# Side-chain swaps in a minibinder against MutT

The binder covers a stretch of β-strands and their flanking loops on the DNA mismatch repair protein MutT from *Priestia*. This surface mixes small strand residues with aromatic, aliphatic and charged side chains.

Target sequence: MNTCSGFAIICLNDKDELLMVSQEKPNMPKCWSVPSGAIEGYERLEDCCIREVWNQTGYQVEIVKKIHENRSTTYNVGVHMTYFEVEILAGEKKVPTVDSYFWQPISKINHLNLLFEDEREVILNYIKKKKQFT

Starting binder, 86 residues: MLAELLEKIKKLSEEEKEKVLNAMVEFSKRRNKAKREGKKIPKPKLSDKELINRLLKDPSSLSDDEKVYVGLLISGSFARIAQALN

All structures and outcomes here are computed, so each change in binding is a prediction rather than a measurement.

The binder's first helix lies against target Leu115 and Phe116, its second runs from target Tyr75 toward Glu40, and its fourth rests on the strands. Each variant is made from and compared with the current lead, initially the starting binder.

## Aspartate in place of Glu14

What does a shorter acid do in helix 2? Predicted binding is unchanged. Aspartate hydrogen-bonds to target Tyr75 and rests against it, as glutamate does. The starting binder remains the current lead.

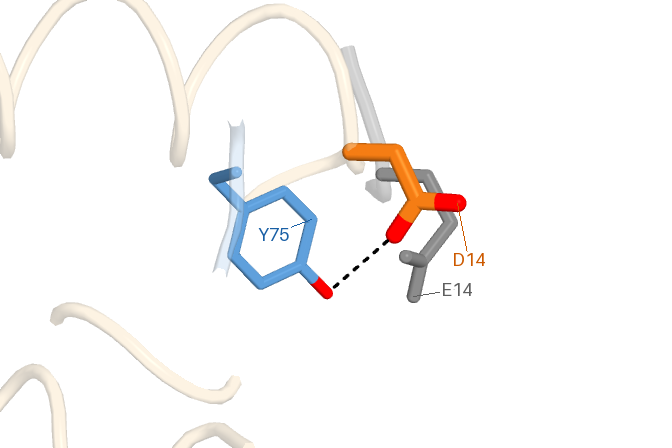
Aspartate (orange) in place of Glu14 (gray), beside target Tyr75 (blue). In every panel, a dashed line is a polar contact in that particular model; the discussion ignores those that don't recur across predictions.

## Methionine in place of Leu2

How does an unbranched hydrophobic side chain fare in helix 1? It performs about the same in silico and is not kept. Both residues lie against target Leu115 and Phe116.

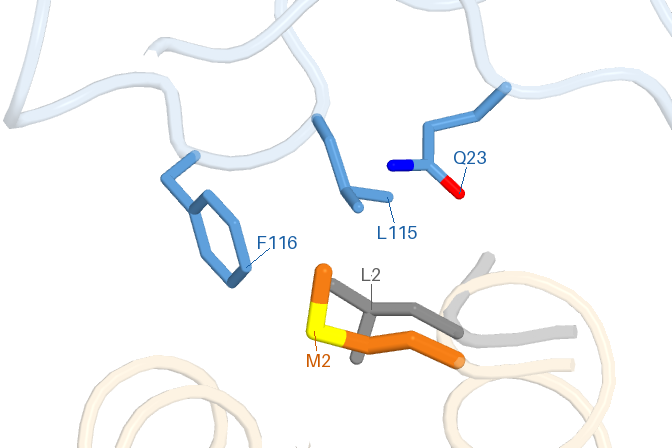
Methionine in place of Leu2, with target Gln23, Leu115 and Phe116.

## Valine in place of Ala3

What follows from enlarging the next residue? Predicted binding stays level, so alanine remains. Valine keeps the contacts with target Lys25 and Leu115 and adds Gln23, while contacts elsewhere are both gained and lost.

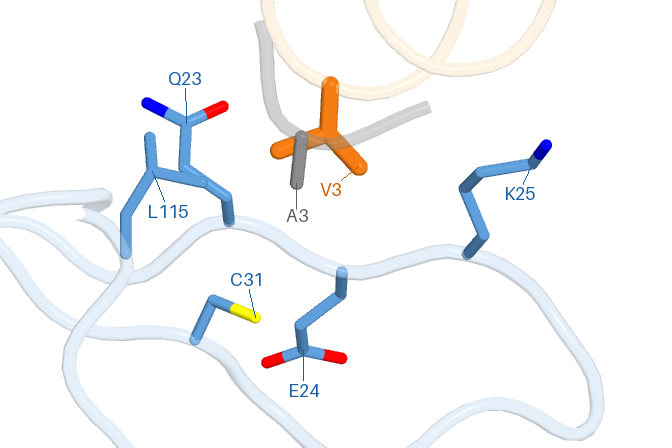
Valine in place of Ala3, with target Gln23, Lys25 and Leu115.

## Histidine in place of Asn86

What happens when the binder ends in histidine? Predicted binding is unchanged, and the swap is dropped. Contact with target Ser72 persists, and a hydrogen bond to target Thr74 gives way to one with the Thr73 backbone, apparently an even trade.

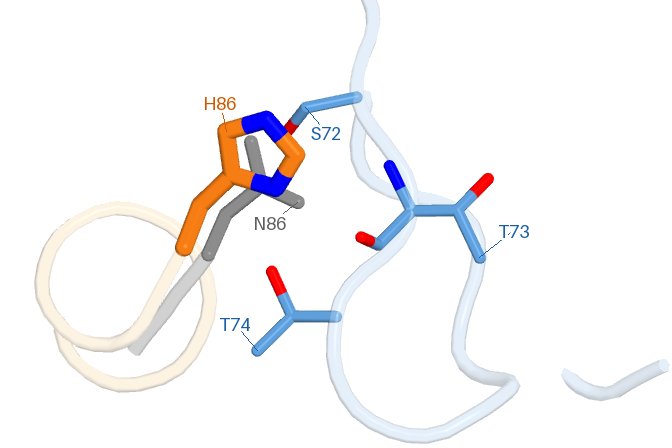
Histidine in place of Asn86, with target Ser72, Thr73 and Thr74.

## Tyrosine in place of Ala79

How does an aromatic ring fare at this helix 4 position? It is predicted to destabilize the complex and is not kept. Alanine only grazes the strands, whereas tyrosine meets target Cys4, Ser5 and Ala38. Binder Ala82 loses contact with target Val79, however, suggesting that the ring props the helix away from the surface.

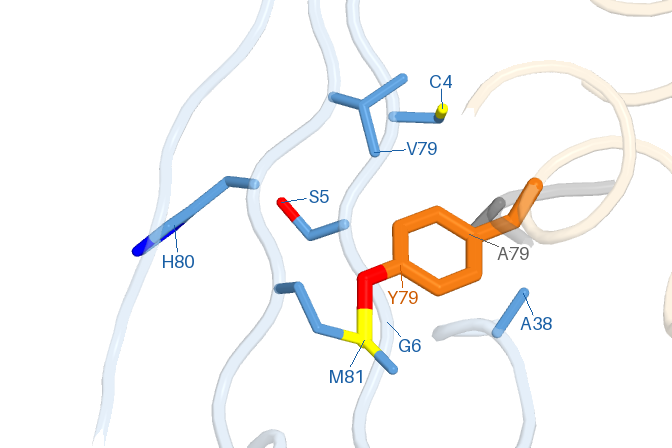
Tyrosine in place of Ala79, with target Cys4, Ser5, Ala38 and Val79.

## Glutamine in place of Leu2

What does a polar side chain do at position 2? Predicted binding is about the same, so leucine stays. Glutamine retains the contacts with target Leu115 and Phe116 and hydrogen-bonds to target Gln23. Binder Arg80 loses hydrogen bonds, which may offset that addition.

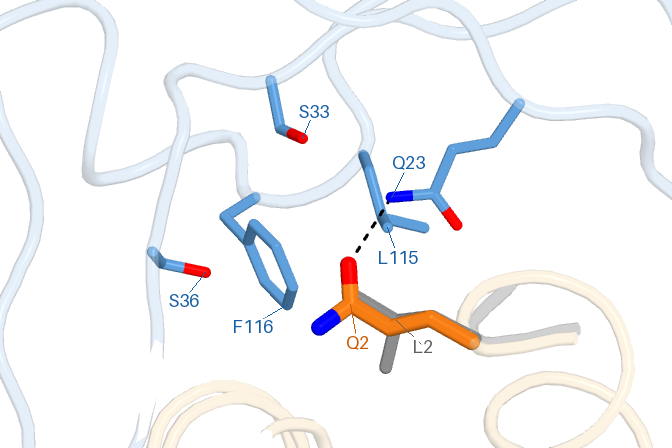
Glutamine in place of Leu2, with target Gln23, Leu115 and Phe116.

## Valine in place of Phe78

What comes of trading a ring in helix 4 for a small branched group? The swap is predicted to boost binding, and this variant becomes the current lead. Phenylalanine presses against target Cys4, while valine scarcely reaches it, and binder Asn86 gains packing against target Thr74. The ring may be too bulky for the helix to settle well.

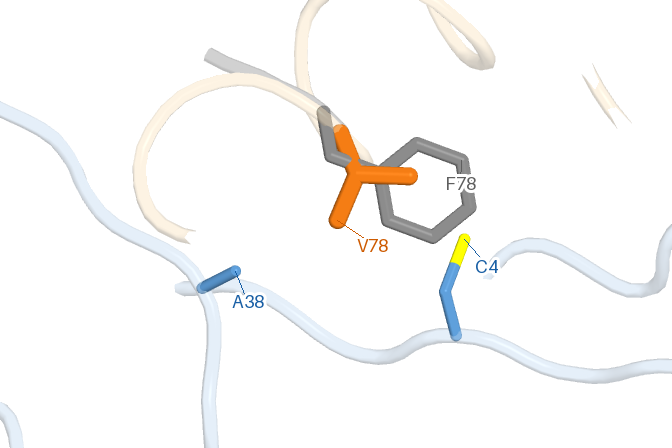
Valine in place of Phe78, with target Cys4 and Ala38.

## Tryptophan in place of Glu14

How does a large aromatic residue compare with the acid? Predicted binding is unchanged, and glutamate stays. Tryptophan still touches target Tyr75 but makes no hydrogen bond to it, which suggests that this bond is replaceable.

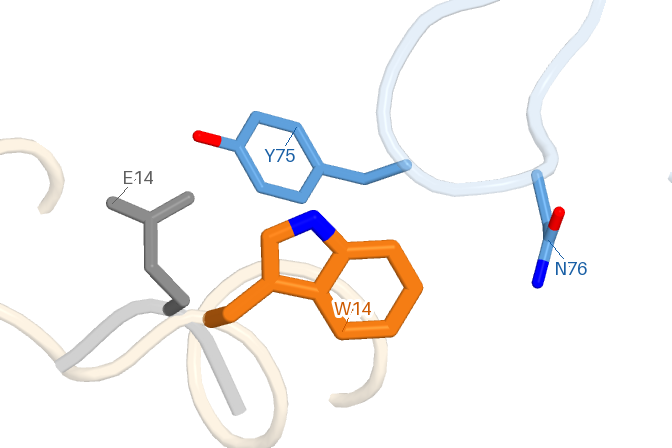
Tryptophan in place of Glu14, with target Tyr75 and Asn76.

## Tyrosine in place of Val78

What does a phenol ring do at position 78? The variant is expected to be a weaker binder, so valine stays. Tyrosine lies against target Cys4 and Ala38, making more contact than valine. Both aromatic residues thus trail valine in silico, pointing to limited room here.

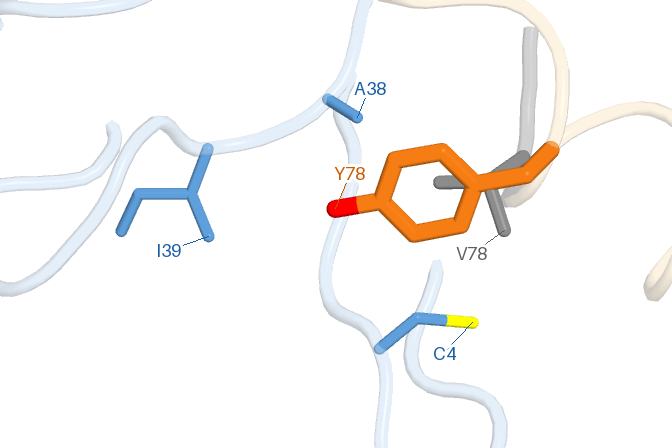
Tyrosine in place of Val78, with target Cys4, Ala38 and Ile39.

## Phenylalanine in place of Arg80

What happens when a hydrophobic ring replaces this charge in helix 4? Predicted binding is reduced, and arginine is retained. Arginine forms a salt bridge with target Glu119 and hydrogen-bonds to target Ser36 and the Val34 backbone. Phenylalanine touches target Ala8, Ser36, Met81 and Phe116, but that packing apparently cannot replace the polar network.

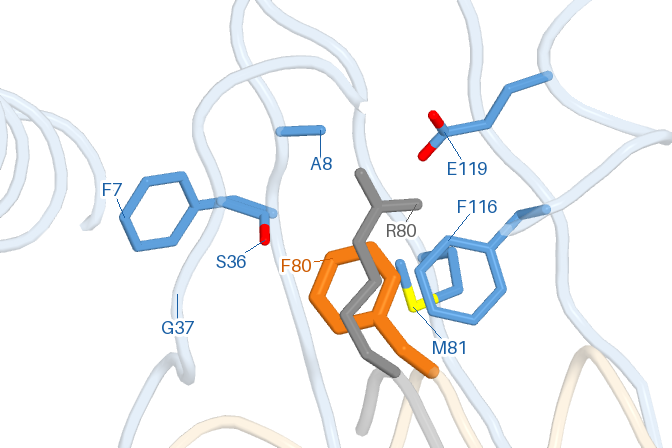
Phenylalanine in place of Arg80, with target Ala8, Ser36, Met81, Phe116 and Glu119.

## Aspartate in place of Asn32

What does turning this helix 2 amide into an acid do? Predicted binding holds steady, and the swap is set aside. The side chain exchanges contact with target Glu40 for contact with Gly41, including a hydrogen bond to its backbone.

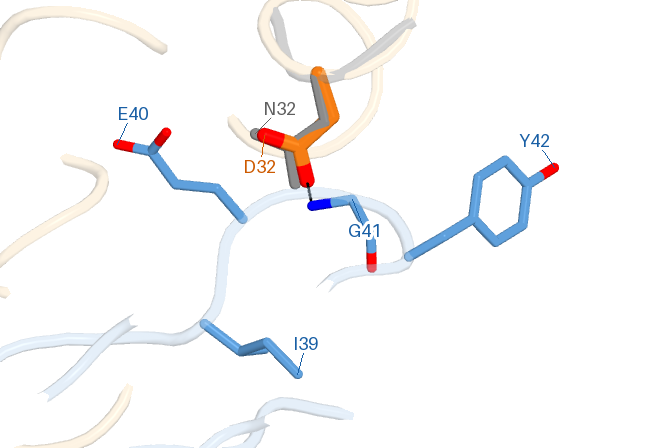
Aspartate in place of Asn32, with target Glu40 and Gly41.

## Histidine in place of Asn22

How does histidine fare midway along helix 2? It roughly matches the current lead in silico and is not adopted. Asparagine hydrogen-bonds to target Asn2 and the Tyr75 backbone. Histidine keeps the backbone bond, and new packing against target Asn76 and Val77 may make up for the other.

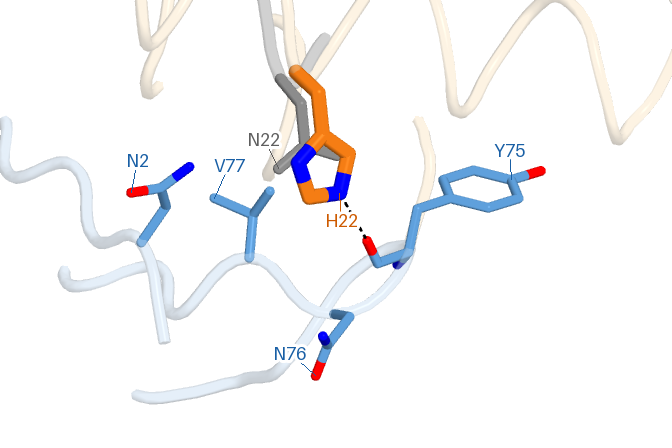
Histidine in place of Asn22, with target Asn2, Tyr75, Asn76 and Val77.

## Valine in place of both Lys17 and Asn22

What do two valines do in helix 2? Together they are predicted to diminish binding, and neither is kept. Val17 touches target Tyr75 as lysine does, but Val22 cannot hydrogen-bond to target Asn2 or the Tyr75 backbone. Binder Glu14 and Lys29 lose hydrogen bonds too. These losses or valine's low helix propensity could be responsible, and neither swap can be singled out.

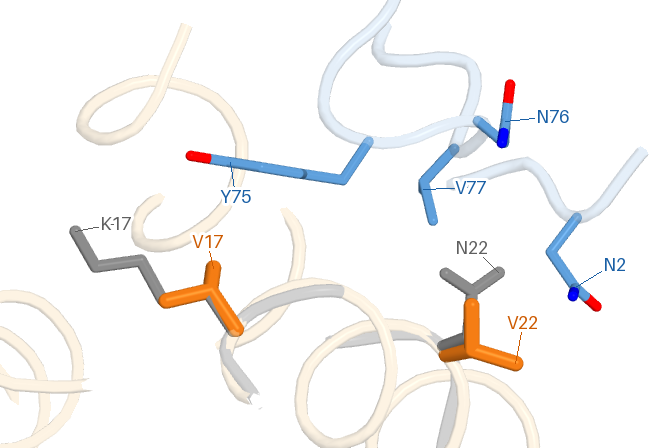
Valine in place of both Lys17 and Asn22, with target Asn2, Tyr75 and Val77.

## Aspartate in place of Glu14, histidine in place of Ser75

How does the shorter acid fare alongside a histidine in helix 4? Predicted binding is improved, and both swaps enter the current lead. Asp14 preserves the contacts with target Tyr75. Binder Ser75 only brushes target Ala38, whereas histidine rests against both Ala38 and Glu40. Since aspartate alone makes little difference in the starting binder, histidine is the likelier contributor.

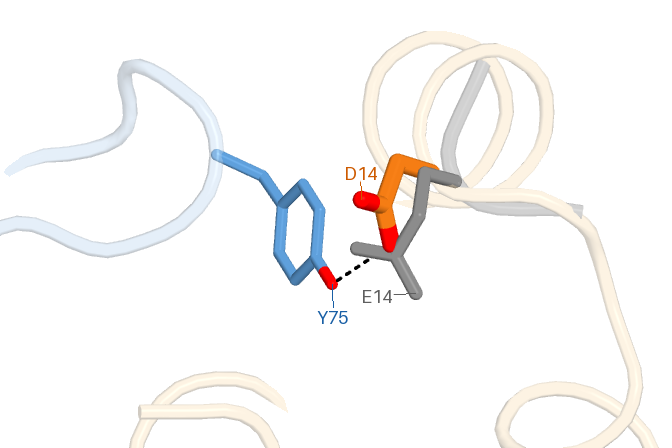
Aspartate in place of Glu14, with target Tyr75.

## Tyrosine in place of Arg36

What does an aromatic residue do this far along helix 2? Predicted binding is unchanged, so arginine stays. Either side chain leans on target Tyr42, a contact that seems not to need a charge.

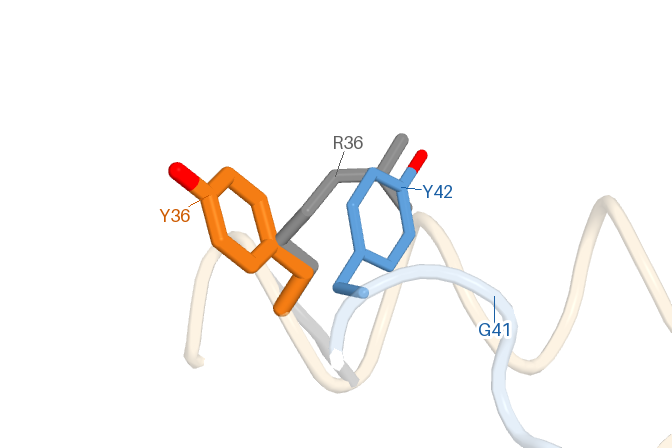
Tyrosine in place of Arg36, with target Gly41 and Tyr42.

## Methionine in place of Glu18, threonine in place of Asn22

How does this pair of helix 2 swaps fare? The variant underperforms in silico and is dropped. Methionine maintains contact with target Tyr75, but threonine loses asparagine's hydrogen bonds to target Asn2 and the Tyr75 backbone. Binder Leu85 also loses its hold on target Thr74 and Tyr75. The parallel with Val22 implicates short, β-branched residues at position 22, though neither is tested alone.

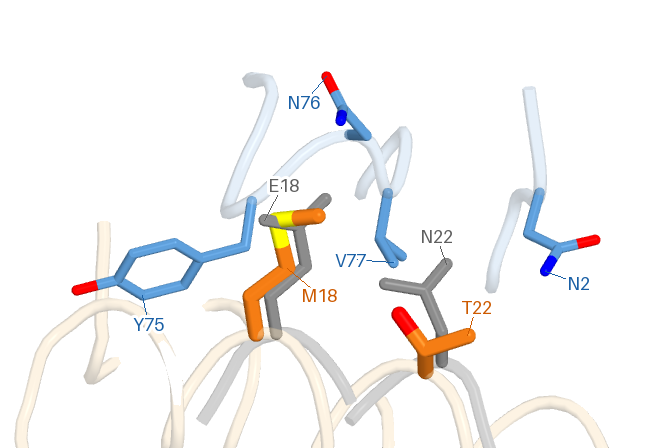
Methionine in place of Glu18 and threonine in place of Asn22, with target Asn2, Tyr75 and Asn76.

## Glutamate in place of Asp14

What happens when position 14 returns to glutamate? Predicted binding stays level, and the current lead keeps aspartate. Both acids engage target Tyr75 in the same way. Because binder His75 is still present, this result ties the earlier predicted gain to the histidine.

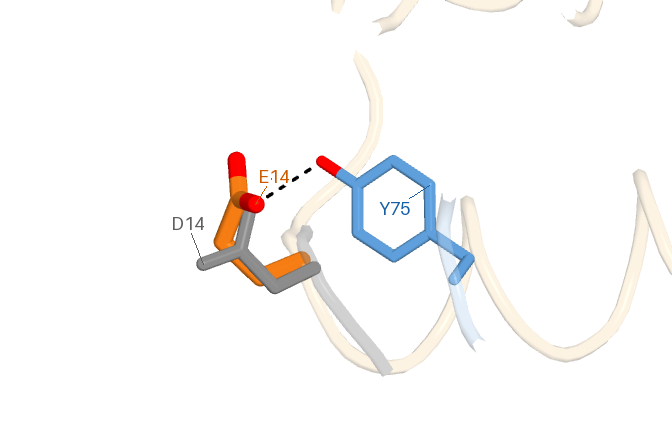
Glutamate in place of Asp14, with target Tyr75.

## Proline in place of Ala79

What does proline do in helix 4? It is predicted to stabilize the complex and joins the current lead. Where alanine hardly reaches the strands, proline nestles against target Ser5, Gly6 and Ala38, and binder Val78 now meets target Cys4. Proline often disrupts helices, but here its compact ring plausibly fills a space too small for tyrosine.

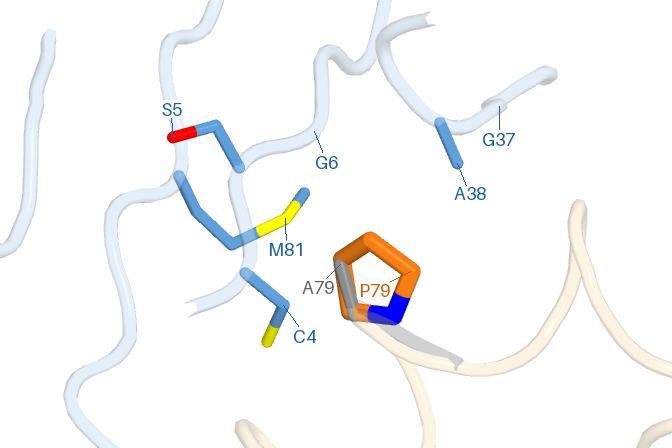
Proline in place of Ala79, with target Cys4, Ser5, Gly6 and Ala38.

## Serine in place of Lys11, glutamine in place of Asn22

What comes of a smaller residue in helix 1 and a longer amide in helix 2? Predicted binding is unchanged, and neither swap is carried forward. Position 11 makes no lasting target contact with either residue. Glutamine preserves the hydrogen bonds to target Asn2 and the Tyr75 backbone and adds one to the Asn76 backbone, consistent with a need for polar reach here.

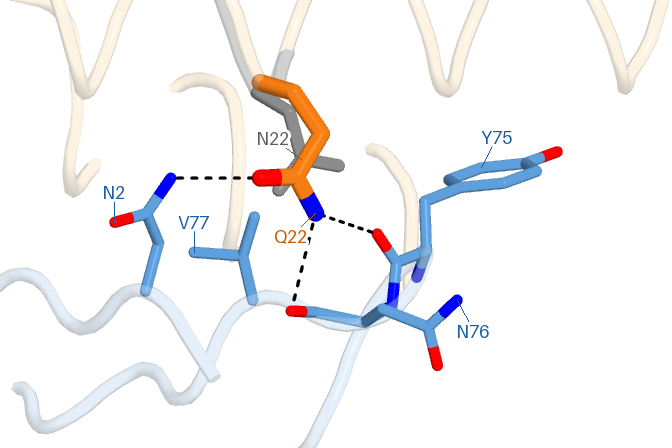
Glutamine in place of Asn22, with target Asn2, Tyr75 and Asn76.

## The final design

The best variant overall carries aspartate in place of Glu14, histidine in place of Ser75, valine in place of Phe78 and proline in place of Ala79. It is expected to be a far stronger binder than the starting design, and its interface is modelled with confidence.

Final sequence: MLAELLEKIKKLSDEEKEKVLNAMVEFSKRRNKAKREGKKIPKPKLSDKELINRLLKDPSSLSDDEKVYVGLLIHGSVPRIAQALN

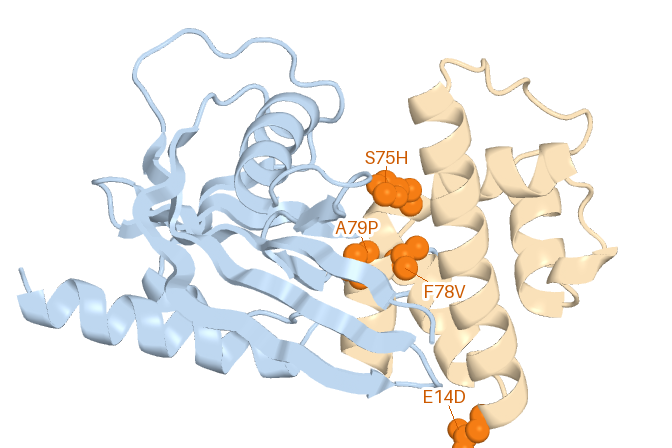
The final complex, with the target pale blue, the binder pale orange and side chains that differ from the start as orange spheres.

## What this target wants from a binder

The predictions favor a close fit between helix 4 and the target's small strand residues: histidine at binder position 75 against target Ala38, compact valine at 78 beside target Cys4, and proline at 79 over target Ser5 and Gly6. They also favor arginine at 80, with its salt bridge to target Glu119 and its surrounding hydrogen bonds.

In helix 2, position 22 appears to need a side chain that can hydrogen-bond to the backbone of target Tyr75, as asparagine, histidine and glutamine do. Binder positions 2, 3, 14, 32, 36 and 86 also touch the target, but accept the alternatives tried with little predicted effect.

The predictions argue against aromatic rings at binder position 78, tyrosine at 79 and phenylalanine at 80, and less certainly against valine or threonine at 22. Over these strands, a side chain's fit seems to matter more than how much of the target it touches.